Nanobody variants against bacterial large ribosomal subunit protein uL24

The target, uL24: MAEKFKIKKGDKVVVLTGKDKGRSGEVLRMLRAEHRALVQGVNMVKRHTRPSSGNQGGIIEKEAPIHISNLALADPKDGKPSRVGFRTLEDGRKVRFAKRSGEVIDL

The starting nanobody, numbered sequentially along its chain: EVQLVESGGGLVQPGGSLRLSCAASGFSSSDFGIIGWVRRAPGKGEELVARIGLYFGFTYYADSVKGRFTISADISKNTAYLQMNSLRVEDTAVYYCARSKVDSRTGVPSIIWGQGTLVTVSS

Computed backbone of the complex, before any changes:
Amino acid sequence: MAEKFKIKKGDKVVVLTGKDKGRSGEVLRMLRAEHRALVQGVNMVKRHTRPSSGNQGGIIEKEAPIHISNLALADPKDGKPSRVGFRTLEDGRKVRFAKRSGEVIDL
Amino acid sequence: EVQLVESGGGLVQPGGSLRLSCAASGFSSSDFGIIGWVRRAPGKGEELVARIGLYFGFTYYADSVKGRFTISADISKNTAYLQMNSLRVEDTAVYYCARSKVDSRTGVPSIIWGQGTLVTVSS
Repeated sequence: MAEKFKIKKGDKVVVLTGKDKGRSGEVLRMLRAEHRALVQGVNMVKRHTRPSSGNQGGIIEKEAPIHISNLALADPKDGKPSRVGFRTLEDGRKVRFAKRSGEVIDL
Repeated sequence: EVQLVESGGGLVQPGGSLRLSCAASGFSSSDFGIIGWVRRAPGKGEELVARIGLYFGFTYYADSVKGRFTISADISKNTAYLQMNSLRVEDTAVYYCARSKVDSRTGVPSIIWGQGTLVTVSS
């Protein structure tokens, strides 16, 4: 059976390909219709900001969307890329786990 | 056998702070990479408040507490902490420490729960 890729907001993920390969970050937002996500510190682009009362303006870097096929869950055990599995615990909870280490991701 | 013992609950006024502790004991060679806090308020279901990965410190916070609560762990003491700042009446609940465990003999996963500690936020 093909594995489902199940990343959601708040997950720590690792970039698998491209210029950011090997970087980790927290998923800030899922863009489900596009199969993309904003990941903290990943796929940074430069944007001009306008001056405001608390800010002089200038150029800042902000995250641009990255396709989820380029992301893997960061294994809670050691931070390395892992596939995500699902299992139902004896108390009836359905949880995600890192297939690489076996560690449960959800409580 | 693994046991979880919570402490630090009590009565506090809105805007106040509390620090919860969860001491784990009774280890096996089983995996215990994640520990967290779940709360249950009267008339409401369970809410995962925060969790932390013990090896690399990866954290999760519910949106309802993000920016106000901080989870941490001292691996050498097998203890997790939940620092709760800027408490609101809506934070009133029984807070349970929870830890995942995989039985080394059977491979069957389970969640180990503490006894719970009551946090009451009231003016």

All structures and outcomes here come from comparing computed models of the complex, and none was measured.

1. True or false: P109A is predicted to cost the binder some of its binding. False; modelled binding is retained. In the binder's CDR3, alanine rests against the target's Arg87 and Leu89, as proline does. Unlike proline it has a backbone NH, and it forms a main-chain hydrogen bond with target Glu90. Meanwhile binder Glu46 loses its salt bridge to target Arg93, which may offset the new bond. The starting design remains the baseline.

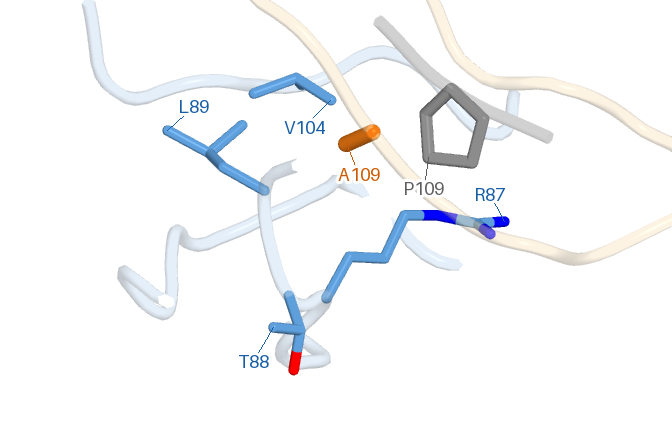
P109A beside target Arg87, Thr88, Leu89 and Val104, with the old side chain gray, the new one orange and target residues blue. Only one of the repeated predictions is pictured each time, with dashes for its possible hydrogen bonds; only those that persist from model to model count as bonds in the text.

2. Is binding lost with A98F+P109L+S110T? Yes, predicted binding declines. In the baseline's CDR3, Ala98 grazes target Leu107, Pro109 lies against target Arg87 and Leu89, and Ser110 just reaches that same Leu89. The mutant cannot be placed reliably on the target, so its contacts are unknown. All three side chains grow, making crowding plausible, but no single change can be blamed.

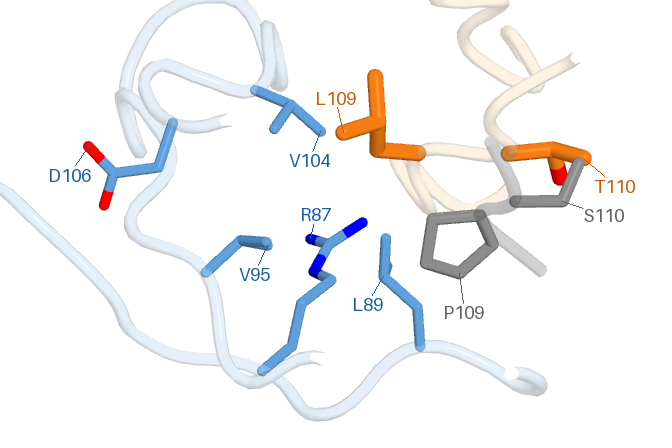
P109L and S110T, laid onto the baseline's pose, near target Arg87, Leu89 and Val104.

3. Which word fits the P109D mutant's binding, stronger or weaker? Weaker, by prediction. The binder's proline meets target Arg87 and Leu89, whereas the aspartate mutant has no dependable docked structure. One might expect an acid to welcome a nearby arginine, but the cost of stripping water from a charge beside a leucine may outweigh that attraction.

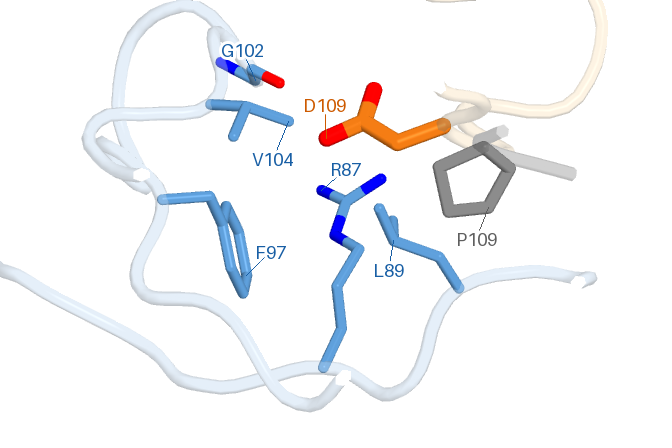
P109D with target Arg87, Leu89, Phe97 and Val104.

4. What's the binding verdict on Y55W? Indifferent: no real change is predicted. Tyr55, in the binder's CDR2, only brushes target Pro76 and Lys77, while the larger tryptophan settles against Lys77. An aromatic face can lie along the hydrocarbon stem of a lysine, but here that seems to add little, and the baseline keeps its tyrosine.

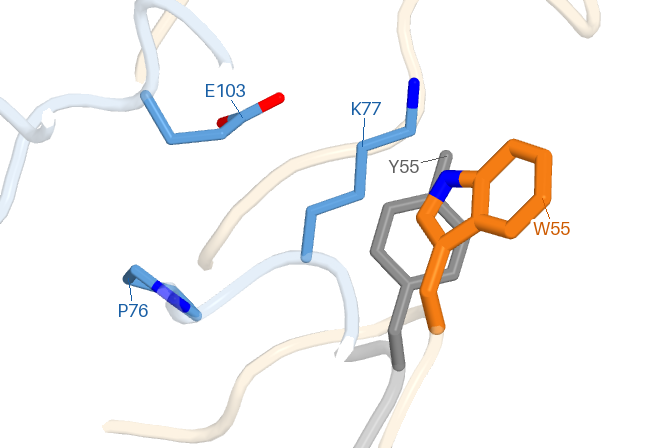
Y55W with target Pro76, Lys77 and Glu103.

5. True or false: S100R would cost the binder some of its hold on the target. True, binding is lost in the prediction. Ser100 of the binder's CDR3 sits against target Val104, and with arginine there the complex has no trustworthy arrangement to inspect. A reasonable inference is that a long, charged side chain is a poor partner for this nonpolar spot.

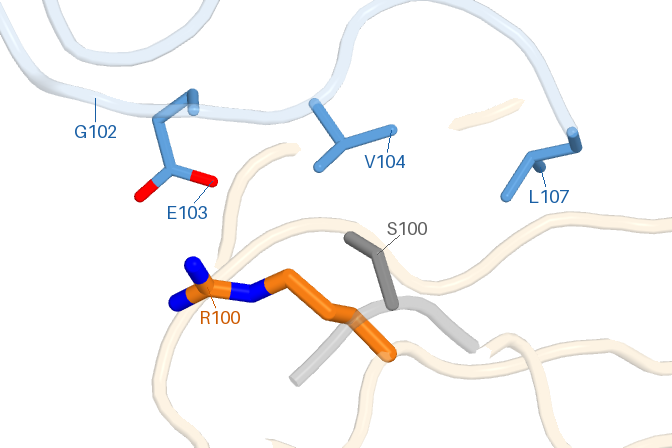
S100R with target Glu103, Val104 and Leu107.

6. Is binding lost with F56V? No, the model shows a gain. In the binder's CDR2, phenylalanine spreads across target Lys77, Asp78 and Gly79, while valine touches only Asp78. Elsewhere, binder Val102 comes to rest on target Glu103. The shrunken contact does not itself explain the improvement, though a compact side chain may let the binder sit more comfortably against this polar stretch. F56V joins the baseline.

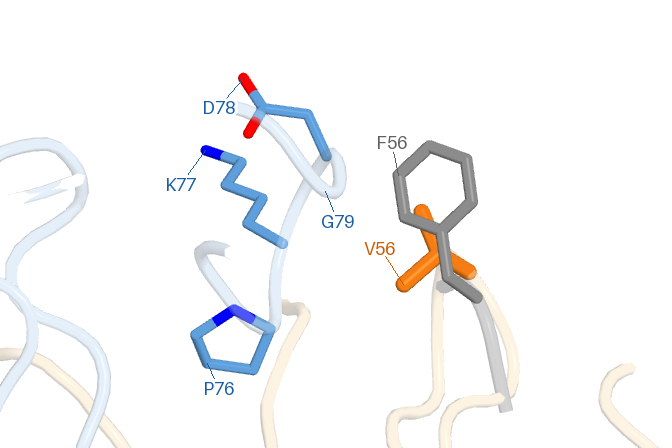
F56V with target Pro76, Lys77, Asp78 and Gly79.

7. Stronger or weaker: how does the R51W mutant bind? Neither; it is predicted to be about equal. Arg51 in the binder's CDR2 gives a hydrogen bond to the backbone of target Ile105, and tryptophan exchanges this for nonpolar contact with target Pro76 and Leu107. Other contacts shift too: binder Val38 reaches target Leu107, for example, while binder Ile34 leaves target Ile105. The gains and losses appear to cancel, and arginine stays.

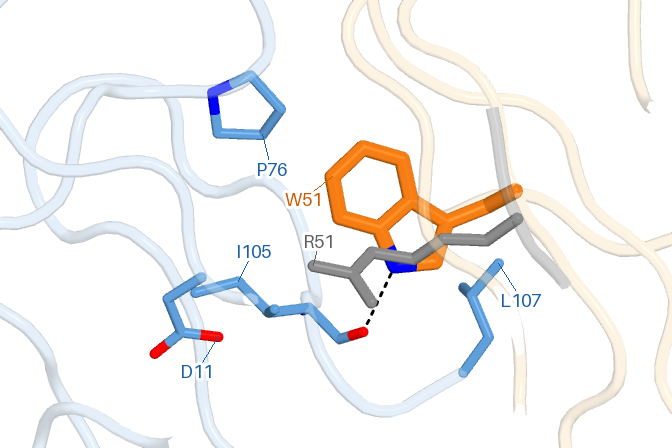
R51W with target Asp11, Pro76, Ile105 and Leu107.

8. What's the verdict on I34Q? Computed binding hardly moves. Ile34 in the binder's CDR1 lies against target Ile105 and Leu107. Glutamine keeps the Leu107 contact, adds target Pro76 and hydrogen-bonds to the backbone of target Val104. Finding a partner for its amide may compensate for the lost hydrophobic surface. The change is not carried forward.

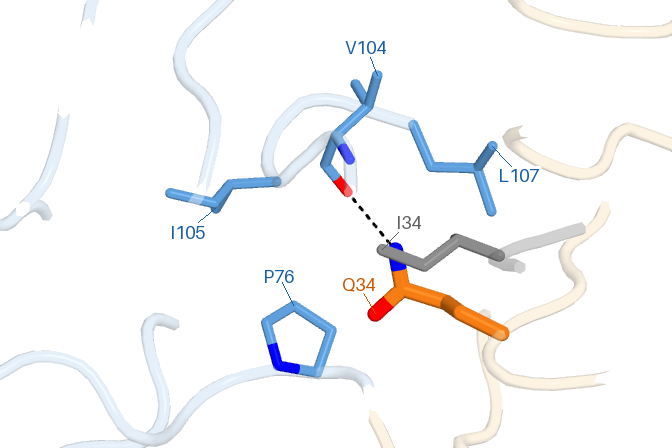
I34Q with target Pro76, Val104, Ile105 and Leu107.

9. True or false: S100I would take away some binding. False; predicted binding rises by a large margin. Where the binder's serine meets only target Val104, isoleucine spans Val104 and Leu107. Further along CDR3, binder Val108 now touches target Glu90 and binder Pro109 makes a main-chain hydrogen bond with it, although binder Trp113 parts from target Arg93. Since arginine fares poorly at position 100, the benefit probably comes from hydrophobic fit more than from size alone. S100I enters the baseline alongside F56V.

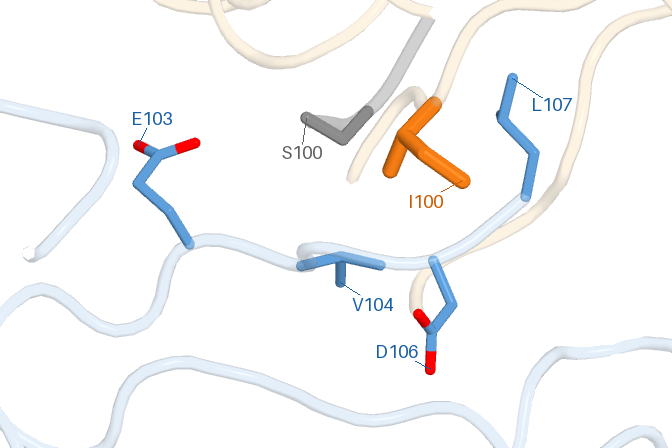
S100I with target Glu103, Val104, Asp106 and Leu107.

10. Is binding lost with Y55V+S110G+I111F? Yes, modelled binding falls steeply. In this baseline, binder Tyr55 leans on target Lys77 and Glu103 and hydrogen-bonds to the latter; valine scarcely reaches Lys77. In the binder's CDR3, position 110 stays peripheral, and Phe111 adds target Leu107 to the Leu89 and Arg93 contacts of isoleucine. Binder Thr59 also loses its backbone hydrogen bond to target Lys12. Lost polar bonds, a floppier loop or the bulky ring could each contribute, and this mutant cannot separate them.

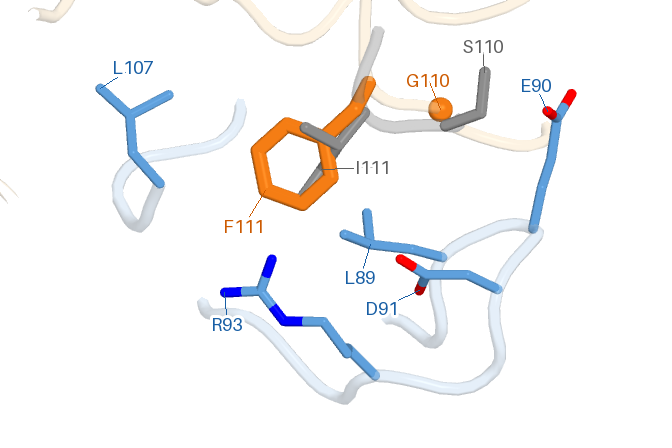
I111F and S110G with target Leu89, Glu90, Arg93 and Leu107.

11. Which word suits binding after S28P, stronger or weaker? Neither; the prediction is about level. Position 28 of the binder's CDR1 makes no lasting contact with the target as either serine or proline, which fits the result. Binder Thr59 and Ala98 let go of target Lys12 and Leu107, respectively, at no evident cost. The baseline is unchanged.

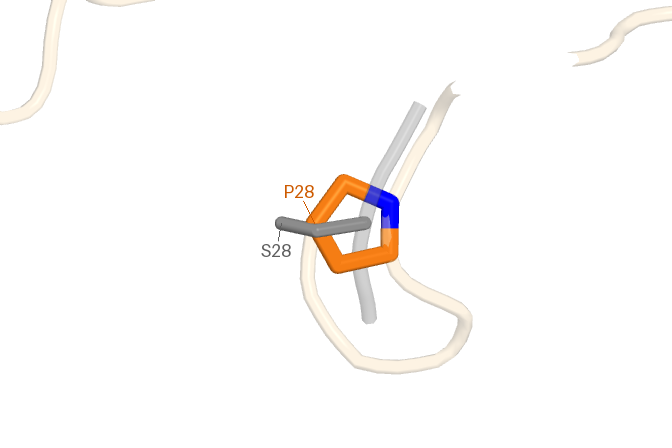
S28P, with no target residue near enough to be drawn.

12. What's the binding verdict on G33R+Y55H+R99P? Unfavorable: much weaker predicted binding. In the binder's CDR1, Arg33 makes a salt bridge with target Glu103, which glycine hardly reaches. Binder His55 keeps target Lys77 but lacks tyrosine's hydrogen bond to Glu103. In the binder's CDR3, Pro99 gives up arginine's faint touch on target Leu107, and neighboring Ala98 loses that leucine too. Proline may distort the base of the loop, though its role is not isolated. A new salt bridge evidently guarantees nothing about the whole mutant.

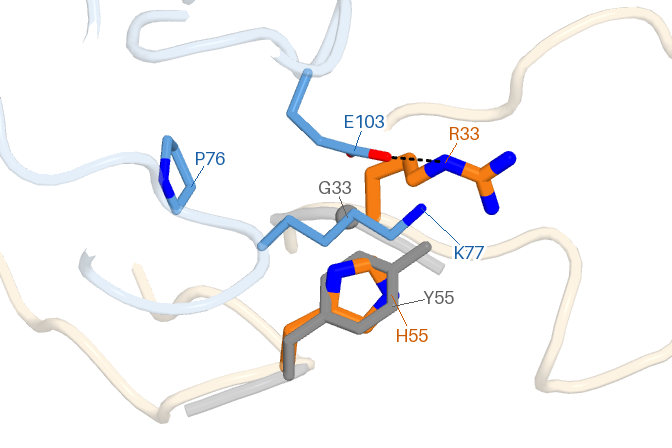
Y55H and G33R with target Pro76, Lys77 and Glu103.

13. True or false: P109I+S110L+I111E would cost the binder some binding. True, and the predicted loss is large. In the baseline's CDR3, Pro109 contacts target Arg87, Leu89 and Val104 and bonds to the Glu90 backbone, Ser110 skims the surface, and Ile111 covers target Leu89 and Arg93. The mutant yields no reliable complex. Putting a charge beside Leu89 is a plausible cause, echoing P109D, but the two bulkier neighbors may also matter.

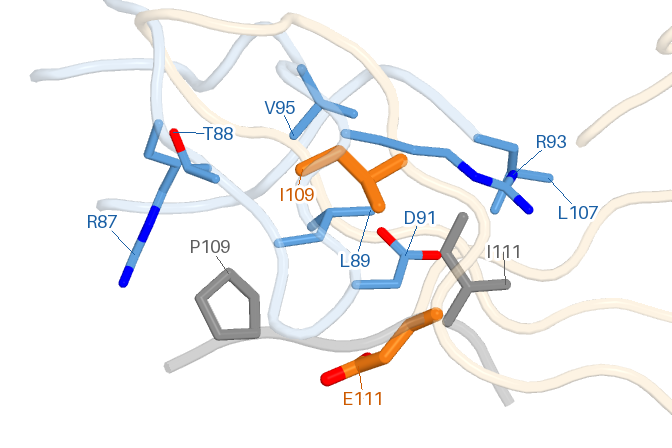
P109I and I111E, laid onto the baseline's pose, near target Arg87, Leu89, Arg93 and Leu107.

14. Is binding lost with I35V? No, the model preserves it. Isoleucine and valine at this CDR1 position of the binder both make only glancing contact with target Leu107, so trimming a carbon removes little from the interface. Binder Ala98 slips off Leu107 without an apparent penalty. The baseline keeps isoleucine.

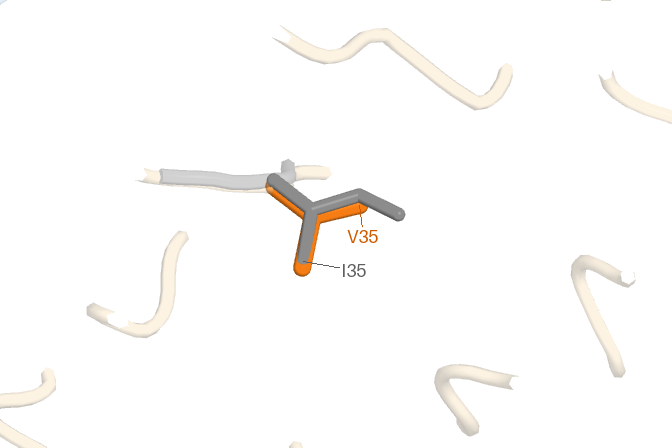
I35V, with no target residue within drawing range.

15. Stronger or weaker: how does I34P+Y55R+P109V bind? Stronger, as predicted against the baseline. Binder Pro34 rests on target Val104, in place of isoleucine's contacts with Ile105, Asp106 and Leu107. Binder Arg55 replaces tyrosine's hydrogen bond to target Glu103 with a salt bridge, despite lying against the similarly charged target Lys77. Binder Val109 leaves Val104 but keeps target Arg87, Leu89 and the main-chain bond to Glu90, and binder Val56 gains a main-chain bond to target Pro76. The new polar links may help, but credit belongs to the set, and all three changes join the baseline.

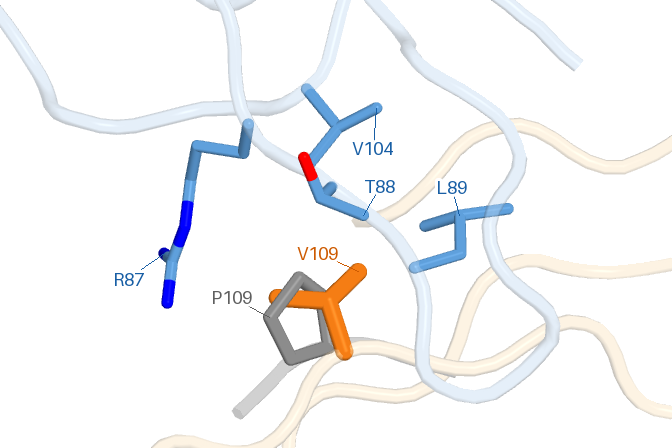
P109V with target Arg87, Thr88, Leu89 and Val104.

16. What's the verdict on V109T? No real difference in expected binding. Threonine has nearly the shape of valine, and at this CDR3 position it keeps the contacts with target Arg87 and Leu89 and the main-chain bond to Glu90. Binder Glu46 gains a salt bridge with target Arg93, while the backbone of binder Gly107 loses a hydrogen bond to Arg87. An uncharged hydroxyl seems tolerable here, and the baseline retains valine.

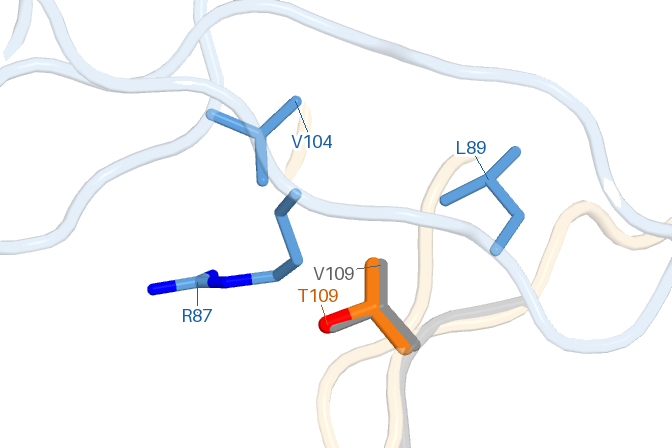
V109T with target Arg87, Leu89 and Val104.

The best design overall carries I34P+Y55R+F56V+S100I+P109V. Its interface is modelled with confidence, and it is predicted to bind far better than the start.

Its sequence: EVQLVESGGGLVQPGGSLRLSCAASGFSSSDFGPIGWVRRAPGKGEELVARIGLRVGFTYYADSVKGRFTISADISKNTAYLQMNSLRVEDTAVYYCARIKVDSRTGVVSIIWGQGTLVTVSS

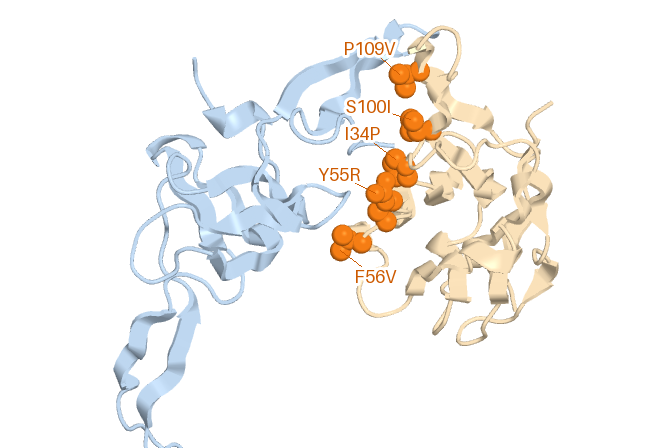
The whole final complex, with the target pale blue, the binder pale orange and side chains that differ from the start as orange spheres.

So what does this target want from a binder? The predictions most clearly favor a branched hydrophobic side chain, isoleucine, at binder position 100, covering target Val104 and Leu107. They also prefer compact valine to phenylalanine at binder position 56, beside target Asp78. At binder position 109, facing target Arg87 and Leu89, they accept small uncharged residues, and the best design keeps its Ile111 against that leucine. Binder position 55 appears best served by a side chain able to bond with target Glu103, although arginine is favored only in company with Pro34 and Val109. Outside the CDRs, binder Asp63 and Lys66 form salt bridges with target Lys9 and Glu26, but no mutant tests their worth.

The predictions argue against arginine at binder position 100 and aspartate at 109, both of which put charge beside nonpolar target residues. Leucine or isoleucine at 109, proline at 99, valine or histidine at 55, and replacements for binder Ile111 call for more tentative caution, since each appears only in a combination with weaker predicted binding.